# Editing an antibody Fv against a Sulfolobales TusA family sulfurtransferase

Target sequence: MPQTFTLDLRGKSCDEFMVEISKVLVAMKPGDVLSLTADSDRILCTHQLLKNAPRYLFKGDVVGDHAEITIRRIR

Starting Fv: VH: QVQLQESGPGLVKPSQTLSLTCSFSGFSLSTSKIGVGWIRQPSGKGLEWLAYINYKDKKGYNPSLKSRLTISKDTSKNQVSLKITSVTAADTAVYFCARDVNKIYFYWGQGTLVTVSS VL: DIQMTQSTSSLSASVGDRVTITCRASQRIGDYLAWYQQKPGKAVKLLIYYANTLKSGVPSRFSGSGSGTDYTLTISSLQQEDFATYFCQQTKNLPLTFGQGTKLEIK

Predicted complex (target, then binder):
């Protein structure tokens, strides 16, 4: 069964945010999902991290004072 | 739930100053790195970006209108205001405010029509 | 300033059709491109940002593609609620600029 990982990374810098996400990404298998809570402007950092990593896709929205981001490993 | 609502005068005479207010709920400008922008749409035409302001009071203006535009915020009231001086018929449009995240407008108000007419 | 051009101002289509709407930038903007949907009397909705990233809650029949200067929005199987006007926007440089819109009408 696909696994869902969950992190709350509010308050992290863009660099810290990318490091924490990367630790989980390397453990994910195809079909796994990482669900994130982050500061609103971390959508850009997520894009920068993943634009050259086509095995991952993300979706995001800004909800209230934070972002909710999901990253799926597709292959 | 994020919501934005524009309010304005409806009708403005040429040469007057147009004042617009964006009232929003479900978020605060004082938290994290977001802003509010203003966009307008003349009848039957495309969208024209006007200005933005962020939580740190950083501002940007469309250079084609910069001398006539003033954007400001009242963080305690969850409001952003835009003023346009010396209006003409070319300023007749629907005016939108929208939540600015990294120059992307995630949520928009429904817009308010302003007509400049003698 | 970066100009955004949507060469088609209106399209006619039927429910179930595959529809493609195009957008061109006057200079390279990479993947700094968003798509919006506008219906009369309703707030404008963000559909896609960074050229191909779907905003949460947007139906998967919407997709975006392109890089550099040429971009497309695709609706894979048109639904009745999809009849609207679609705008692209470059998110790279101020002033932020939009395409003039493409109105999608029922055939």
């Amino acid at each position: 069964m696909p696994q869902t990982f969950t992190l709350d990374l509010r308050g992290k810098s863009c660099d810290e945010f990318m490091v924490e996400i990367s630790k989980v990404l390397v453990a994910m298998k195809p079909g796994d999902v990482l669900s994130l809570t982050a500061d609103s402007d971390r959508i850009l950092c997520t894009h920068q991290l993943l634009k050259n990593a086509p095995r991952y896709l993300f979706k995001g929205d800004v909800v209230g004072d934070h972002a909710e981001i999901t990253i799926r490993r597709i292959r | 739930q994020v919501q934005l609502q524009e309010s304005g005068p409806g009708l403005v005479k040429p040469s007057q100053t147009l004042s617009l207010t964006c009232s929003f709920s479900g978020f605060s400008l004082s938290t994290s790195k977001i802003g509010v922008g203003w966009i307008r749409q003349p009848s039957g035409k495309g969208l024209e970006w006007l200005a933005y302001i962020n939580y740190k009071d950083k501002k940007g203006y469309n250079p084609s209108l910069k001398s006539r535009l003033t954007i400001s915020k009242d963080t305690s009231k969850n409001q952003v205001s835009l003023k346009i001086t010396s209006v003409t018929a070319a300023d007749t449009a629907v005016y939108f405010c929208a939540r600015d995240v990294n120059k992307i407008y995630f949520y928009w108000g429904q817009g308010t029509l302003v007509t400049v007419s003698s | 300033d970066i100009q955004m051009t949507q060469s088609t101002s209106s399209l006619s289509a039927s429910v179930g059709d595959r529809v493609t709407i195009t957008c061109r930038a006057s200079q390279r903007i990479g993947d700094y491109l968003a798509w919006y949907q506008q219906k009369p009397g309703k707030a404008v909705k963000l559909l896609i940002y960074y050229a191909n990233t779907l905003k949460s809650g947007v139906p998967s029949r919407f997709s975006g593609s392109g890089s550099g200067t040429d971009y497309t929005l695709t609706i894979s199987s048109l639904q009745q609620e999809d009849f609207a006007t679609y705008f692209c926007q470059q998110t790279k440089n101020l002033p932020l600029t939009f395409g003039q819109g493409t109105k999608l009408e029922i055939k």

The site combines a helical stretch of the target, including Ile43, Leu44 and His47, with a strand from Phe58 to Val62 and a loop carrying Gly64 and Asp65. Light-chain CDR-L2 and its neighbours span helix and strand, while heavy-chain CDR-H3 lies around Val62 and CDR-H1 reaches the loop. Numbering is sequential along each chain, not by an antibody scheme.

All structures and binding outcomes here are predictions, with no experimental measurements behind them.

## Light-chain Asp31Glu and Tyr50Asp

This pair is predicted to be severely damaging. In the baseline, Asp31 hydrogen-bonds to target His47, and Tyr50 rests against target Ile43, Leu44 and His47. The variant cannot be placed reliably, so its contacts are unknown, but a carboxylate probably suits that largely nonpolar patch poorly.

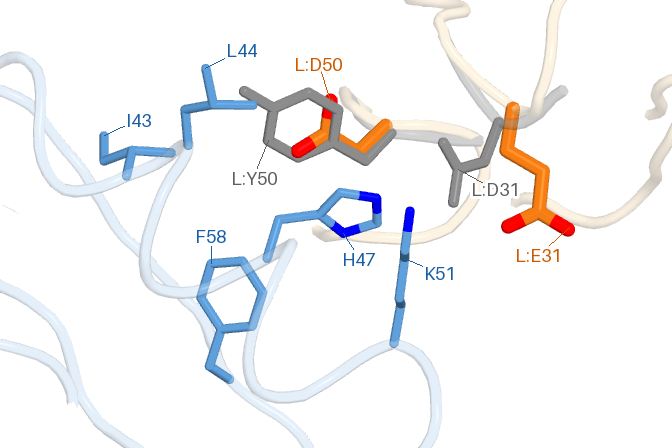
Light-chain Tyr50Asp and Asp31Glu laid onto the baseline pose, with old side chains gray, new ones orange, and target residues, including Ile43, Leu44 and His47, blue. The close-ups each come from a single predicted structure, whose polar contacts are dashed; the text follows the consensus of the predictions, so the two can differ.

## Heavy-chain Lys33Asp, light-chain Tyr50Ser

The predicted effect is strongly negative, and no dependable binding geometry emerges. Lys33 only grazes target Asp41, but aspartate there could be repelled. Serine also lacks the ring with which Tyr50 covers the helix, so either edit could be responsible.

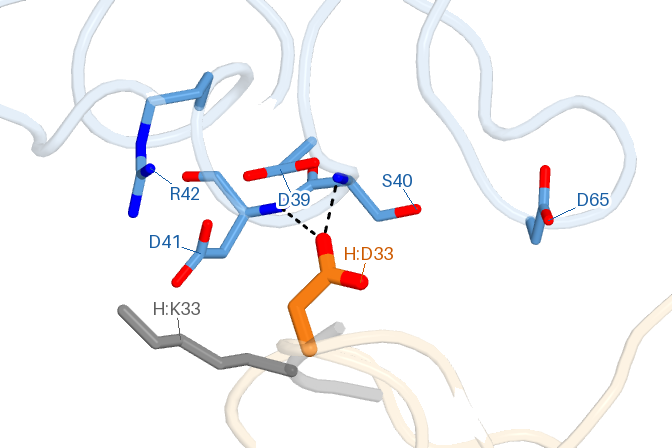
Heavy-chain Lys33Asp near target Asp39, Asp41 and Arg42.

## Heavy-chain Ser32Gly, light-chain Tyr49Gln and Tyr50Ile

These edits are expected to hurt greatly. Gly32 gains a backbone hydrogen bond to target Ser40, and Ile50 retains the helix contacts. Gln49 keeps the hydrogen bond to the target Gly60 backbone but loses Phe58. Hydrogen bonds to target Asp65 and His47 disappear elsewhere, so lost aromatic packing is only one possible cause.

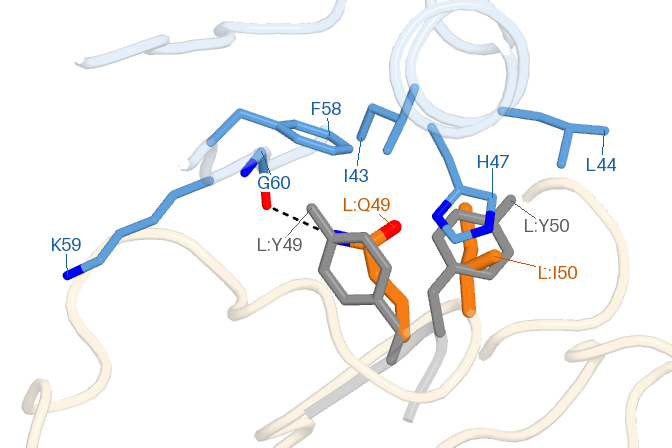
Light-chain Tyr49Gln and Tyr50Ile with target Ile43, His47, Phe58 and Gly60.

## Heavy-chain Asn102Ile, light-chain Tyr49Asn

This variant is predicted to diminish binding sharply. Ile102 settles against target Asp41, which Asn102 only brushes. Asn49 gives up target Phe58 and Gly60 and scarcely reaches Ile43, suggesting that it is too short to bridge helix and strand.

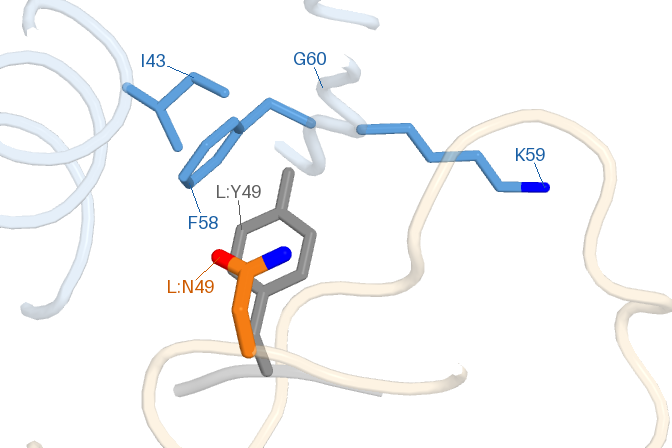
Light-chain Tyr49Asn with target Ile43, Phe58 and Gly60.

## Heavy-chain Thr31Ser and Lys33Arg, light-chain Leu54Asp

Together these edits are expected to help, and all three enter the baseline. Ser31 stays against target Asp65 without threonine's hydrogen bond, and Arg33, like the lysine, only skims target Asp41. Asp54 replaces leucine against target Lys59. Opposite charges may be useful there, although no salt bridge appears and no edit is isolated.

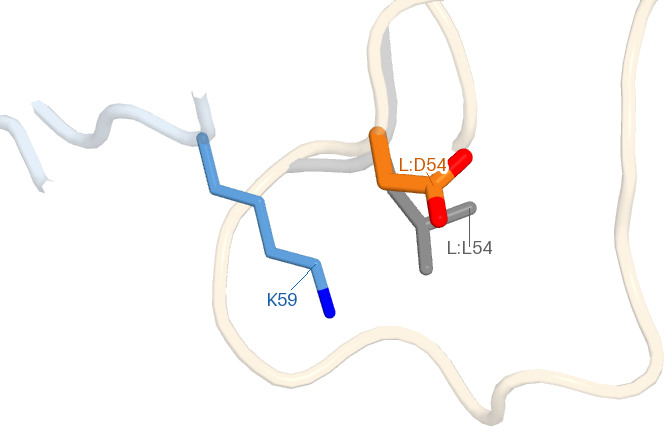
Light-chain Leu54Asp beside target Lys59.

## Heavy-chain Arg99Gln and Asn102Val, light-chain Tyr50His

The predicted effect is negative. Gln99 loses arginine's packing on target Val62 and its hydrogen bond to the Gly64 backbone, while His50 lets go of target Ile43. Val102 spreads across more of the helix and heavy-chain Arg33 gains a salt bridge to target Asp41, apparently without making up the difference.

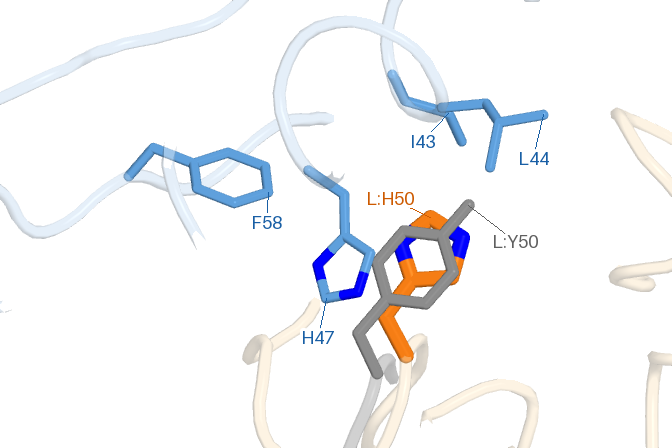
Light-chain Tyr50His with target Ile43, Leu44 and His47.

## Light-chain Tyr49Phe

Removing this hydroxyl is predicted to boost binding, and Phe49 joins the baseline. The framework ring still meets target Ile43 and Phe58, and now lies against Gly60 instead of hydrogen-bonding to it. Light-chain Asp54 gains a backbone-to-backbone hydrogen bond with that glycine, so losing the hydroxyl may let the main chains pair more closely.

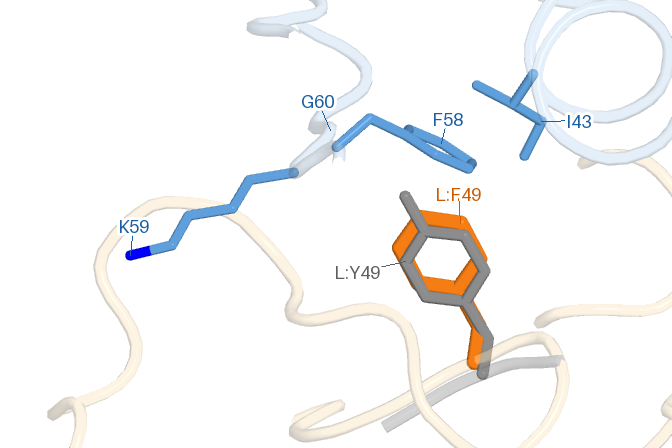
Light-chain Tyr49Phe with target Ile43, Phe58 and Gly60.

## Light-chain Thr53Asn, Asp54Leu and Lys55Leu

This combination is expected to hurt. Asn53 keeps the contact with target Phe58. Leu54 preserves the backbone bond to target Gly60 but leaves Lys59, and Leu55 touches target Asp61 without lysine's salt bridge. Lost charge complementarity along the strand is a plausible cause.

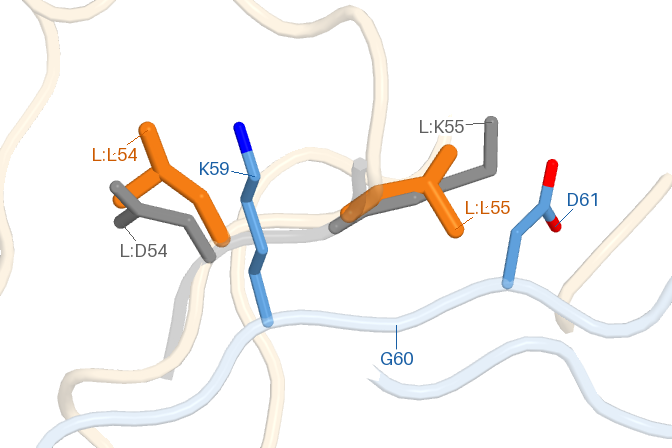
Light-chain Asp54Leu and Lys55Leu along target Lys59, Gly60 and Asp61.

## Heavy-chain Ser32Arg, light-chain Asp54Leu and Lys55Ala

Here the predicted damage is large, and the variant's placement is too uncertain to assign contacts. The charges facing target Lys59 and Asp61 are again removed. Arginine may also crowd the space where the small Ser32 meets target Ser40 and Asp65.

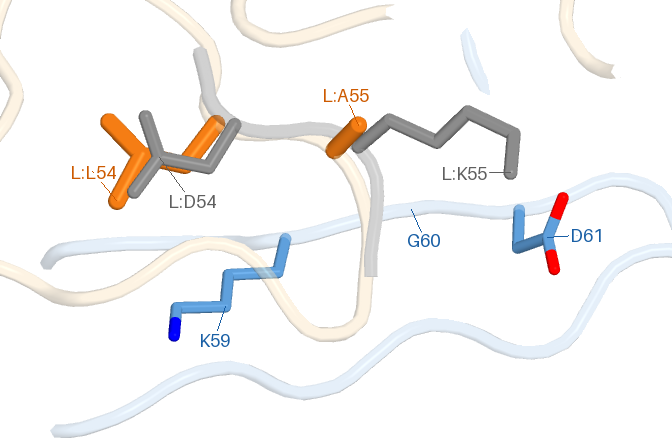
Light-chain Asp54Leu and Lys55Ala with target Lys59, Gly60 and Asp61.

## Light-chain Phe49Asp

This single edit is predicted to be highly damaging. Aspartate loses the ring's contacts with target Phe58 and Gly60 and hardly meets Ile43. It probably leaves a gap while putting a charge in nonpolar surroundings.

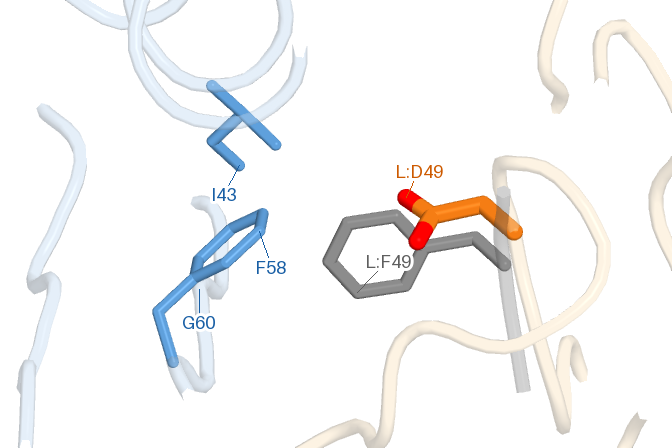
Light-chain Phe49Asp with target Ile43, Phe58 and Gly60.

## Light-chain Phe49Lys

Lysine is also expected to hurt badly. It reaches target Ile43 but not Phe58 or Gly60. Since both charges fare poorly, the position seems to need a broad nonpolar face.

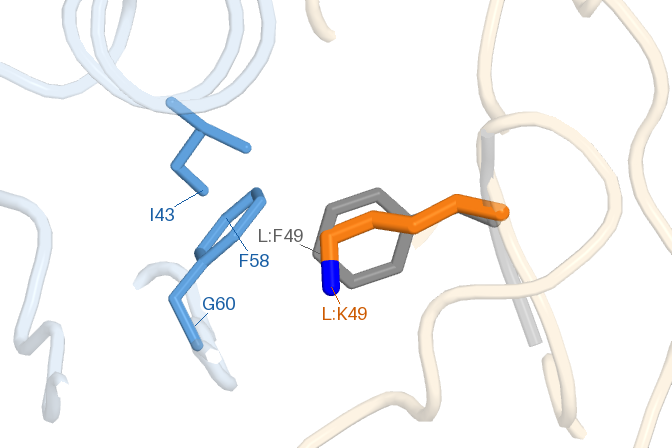
Light-chain Phe49Lys with target Ile43, Phe58 and Gly60.

## Heavy-chain Val101Ile

The edit is predicted to be tolerated, with essentially no change, and the baseline keeps valine. Val101 contacts target Ile43 and Val62, whereas isoleucine retains only Val62. The extra carbon appears to offer nothing.

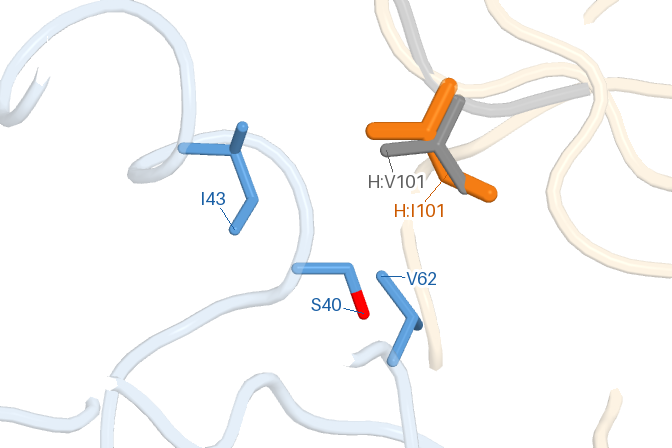
Heavy-chain Val101Ile with target Ser40, Ile43 and Val62.

## Light-chain Tyr50Leu

The predicted effect is strongly negative. Leucine holds target Leu44 and His47, adding a hydrogen bond from its backbone to the latter, but loses Ile43. Heavy-chain Ile104 gains helix contacts while CDR-H1 loses several interactions. Hydrophobicity alone seems a poor substitute for tyrosine's shape and reach.

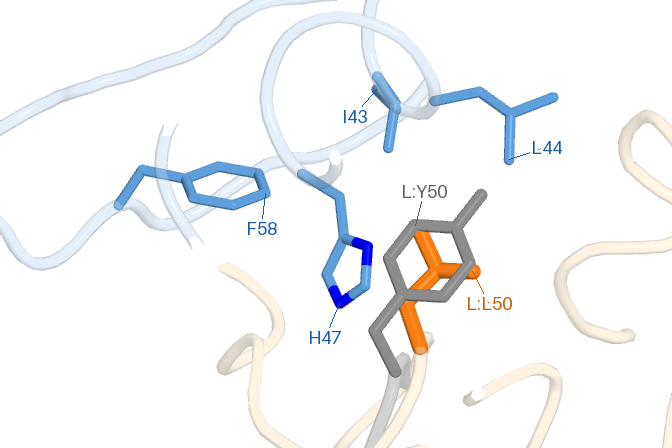
Light-chain Tyr50Leu with target Ile43, Leu44 and His47.

## Heavy-chain Ile34Glu and Lys103Arg

This pair is predicted to be advantageous, and both edits pass into the baseline. Ile34 only grazes target Ser40, while Glu34 lies against target Asp41 despite their like charges. Position 103 has no stable target contact before or after.

These direct contacts do not explain the gain. A rearranged CDR-H1 may contribute: heavy-chain Arg33 gains packing on target Asp39 and a backbone hydrogen bond to Ser40, and heavy-chain Ser31 hydrogen-bonds to target Asp65, although other bonds are lost.

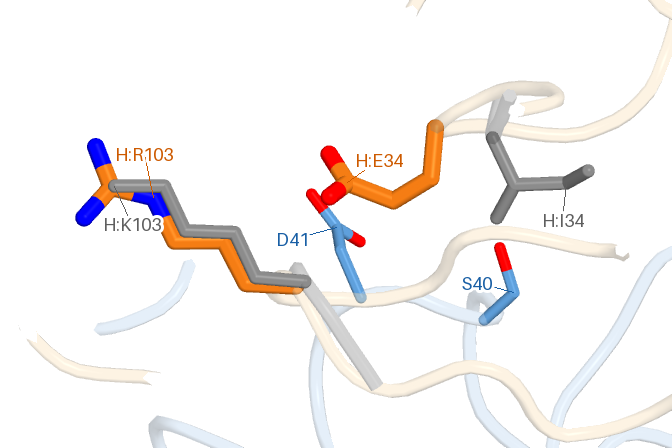
Heavy-chain Ile34Glu and Lys103Arg with target Ser40 and Asp41.

## Light-chain Tyr50Asn

Asparagine is predicted to diminish binding greatly. It keeps target His47 but loses both Ile43 and Leu44, presumably because a short polar amide cannot cover these hydrophobic side chains.

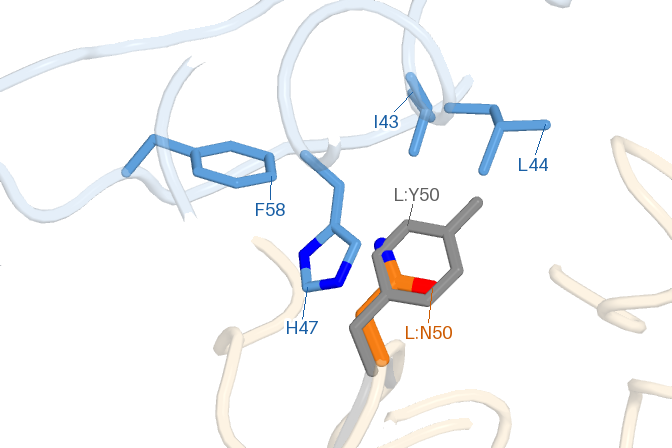
Light-chain Tyr50Asn with target Ile43, Leu44 and His47.

## Heavy-chain Tyr107His, light-chain Phe49Leu

A large negative effect is predicted. His107 stays on target Val62 and hydrogen-bonds to its backbone, but loses tyrosine's hold on Asp61. Leu49 retains only a faint contact with target Ile43. That fits a need for an aromatic ring at position 49, though the two effects cannot be separated.

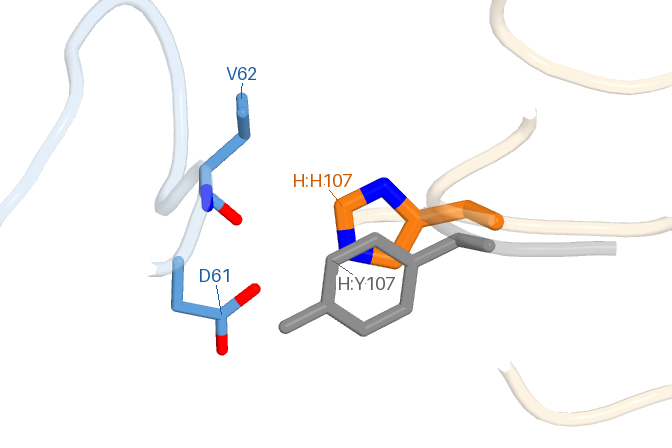
Heavy-chain Tyr107His with target Asp61 and Val62.

## Heavy-chain Tyr107Ser

This edit is expected to hurt. Tyr107 hydrogen-bonds to target Asp61 and lies across Asp61 and Val62. Serine makes no lasting target contact, probably because its hydroxyl cannot reach the strand without the ring.

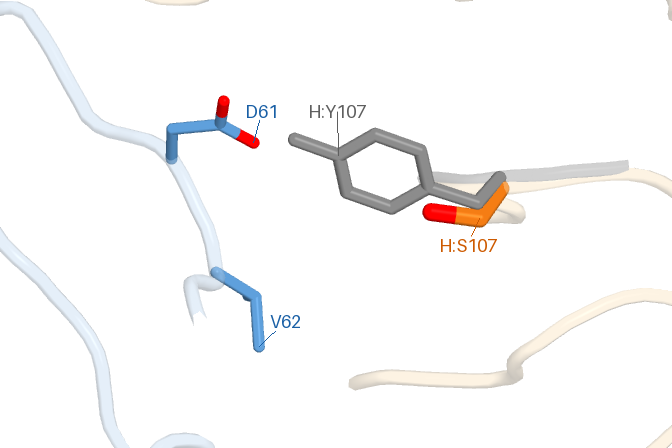
Heavy-chain Tyr107Ser with target Asp61 and Val62.

## Heavy-chain Ser32Asp, Asn102Arg and Phe106His

These edits are predicted to be very damaging, leaving no trustworthy model of the complex. In the baseline, Ser32 touches target Asp65, Asn102 hydrogen-bonds to the target Leu44 backbone, and Phe106 covers target Ile43, Asp61 and Val62. Repulsion, crowding and weaker nonpolar packing, respectively, are possible causes.

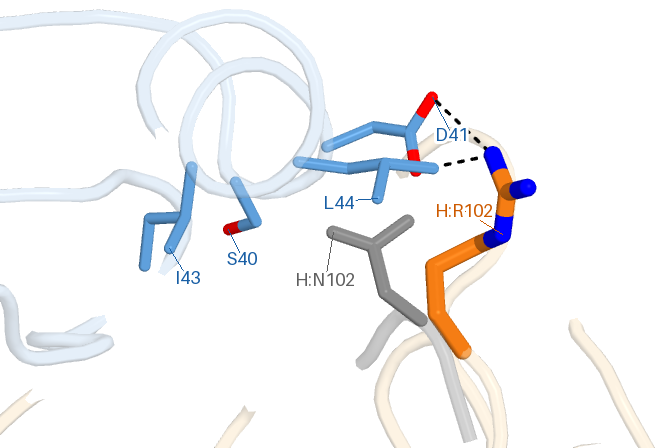
Heavy-chain Asn102Arg with target Ser40, Asp41, Ile43 and Leu44.

## The resulting design

The best design overall is: VH: QVQLQESGPGLVKPSQTLSLTCSFSGFSLSSSREGVGWIRQPSGKGLEWLAYINYKDKKGYNPSLKSRLTISKDTSKNQVSLKITSVTAADTAVYFCARDVNRIYFYWGQGTLVTVSS VL: DIQMTQSTSSLSASVGDRVTITCRASQRIGDYLAWYQQKPGKAVKLLIFYANTDKSGVPSRFSGSGSGTDYTLTISSLQQEDFATYFCQQTKNLPLTFGQGTKLEIK

It carries heavy-chain Thr31Ser, Lys33Arg, Ile34Glu and Lys103Arg, with light-chain Tyr49Phe and Leu54Asp. Its interface is modelled confidently, and it is predicted to be far better than the starting Fv.

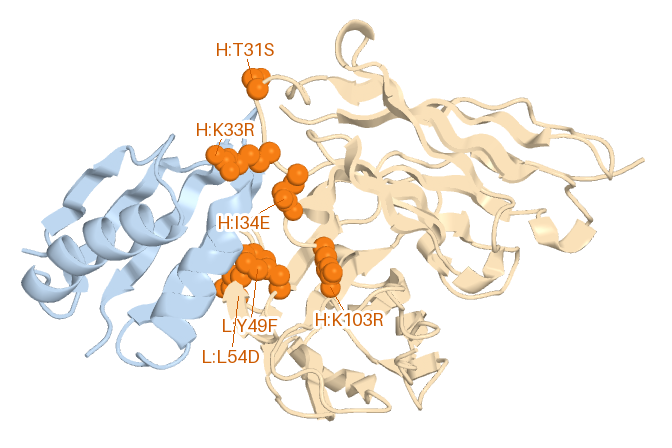
The whole final complex, with the target pale blue, the binder pale orange and side chains that differ from the start as orange spheres.

## What this target wants from a binder

The predictions most clearly favor aromatic rings at light-chain positions 49 and 50: phenylalanine against target Ile43, Phe58 and Gly60, and tyrosine across Ile43, Leu44 and His47. Every variant with a charged, smaller polar or aliphatic replacement at either position fares worse.

Along the strand, they favor heavy-chain Tyr107 on target Asp61 and Val62, and accept valine or isoleucine at heavy-chain position 101. Combined edits also suggest keeping heavy-chain Phe106, along with light-chain Asp54 and Lys55 opposite target Lys59 and Asp61.

Near the target's acidic residues, the favored CDR-H1 has small serines beside target Asp65 and heavy-chain Arg33 forming salt bridges with target Asp39 and Asp41, though none is tested alone. Charge is an incomplete guide here, since the same loop accommodates Glu34. Above all, the predictions argue against giving up the central rings or stripping the complementary charges from CDR-L2.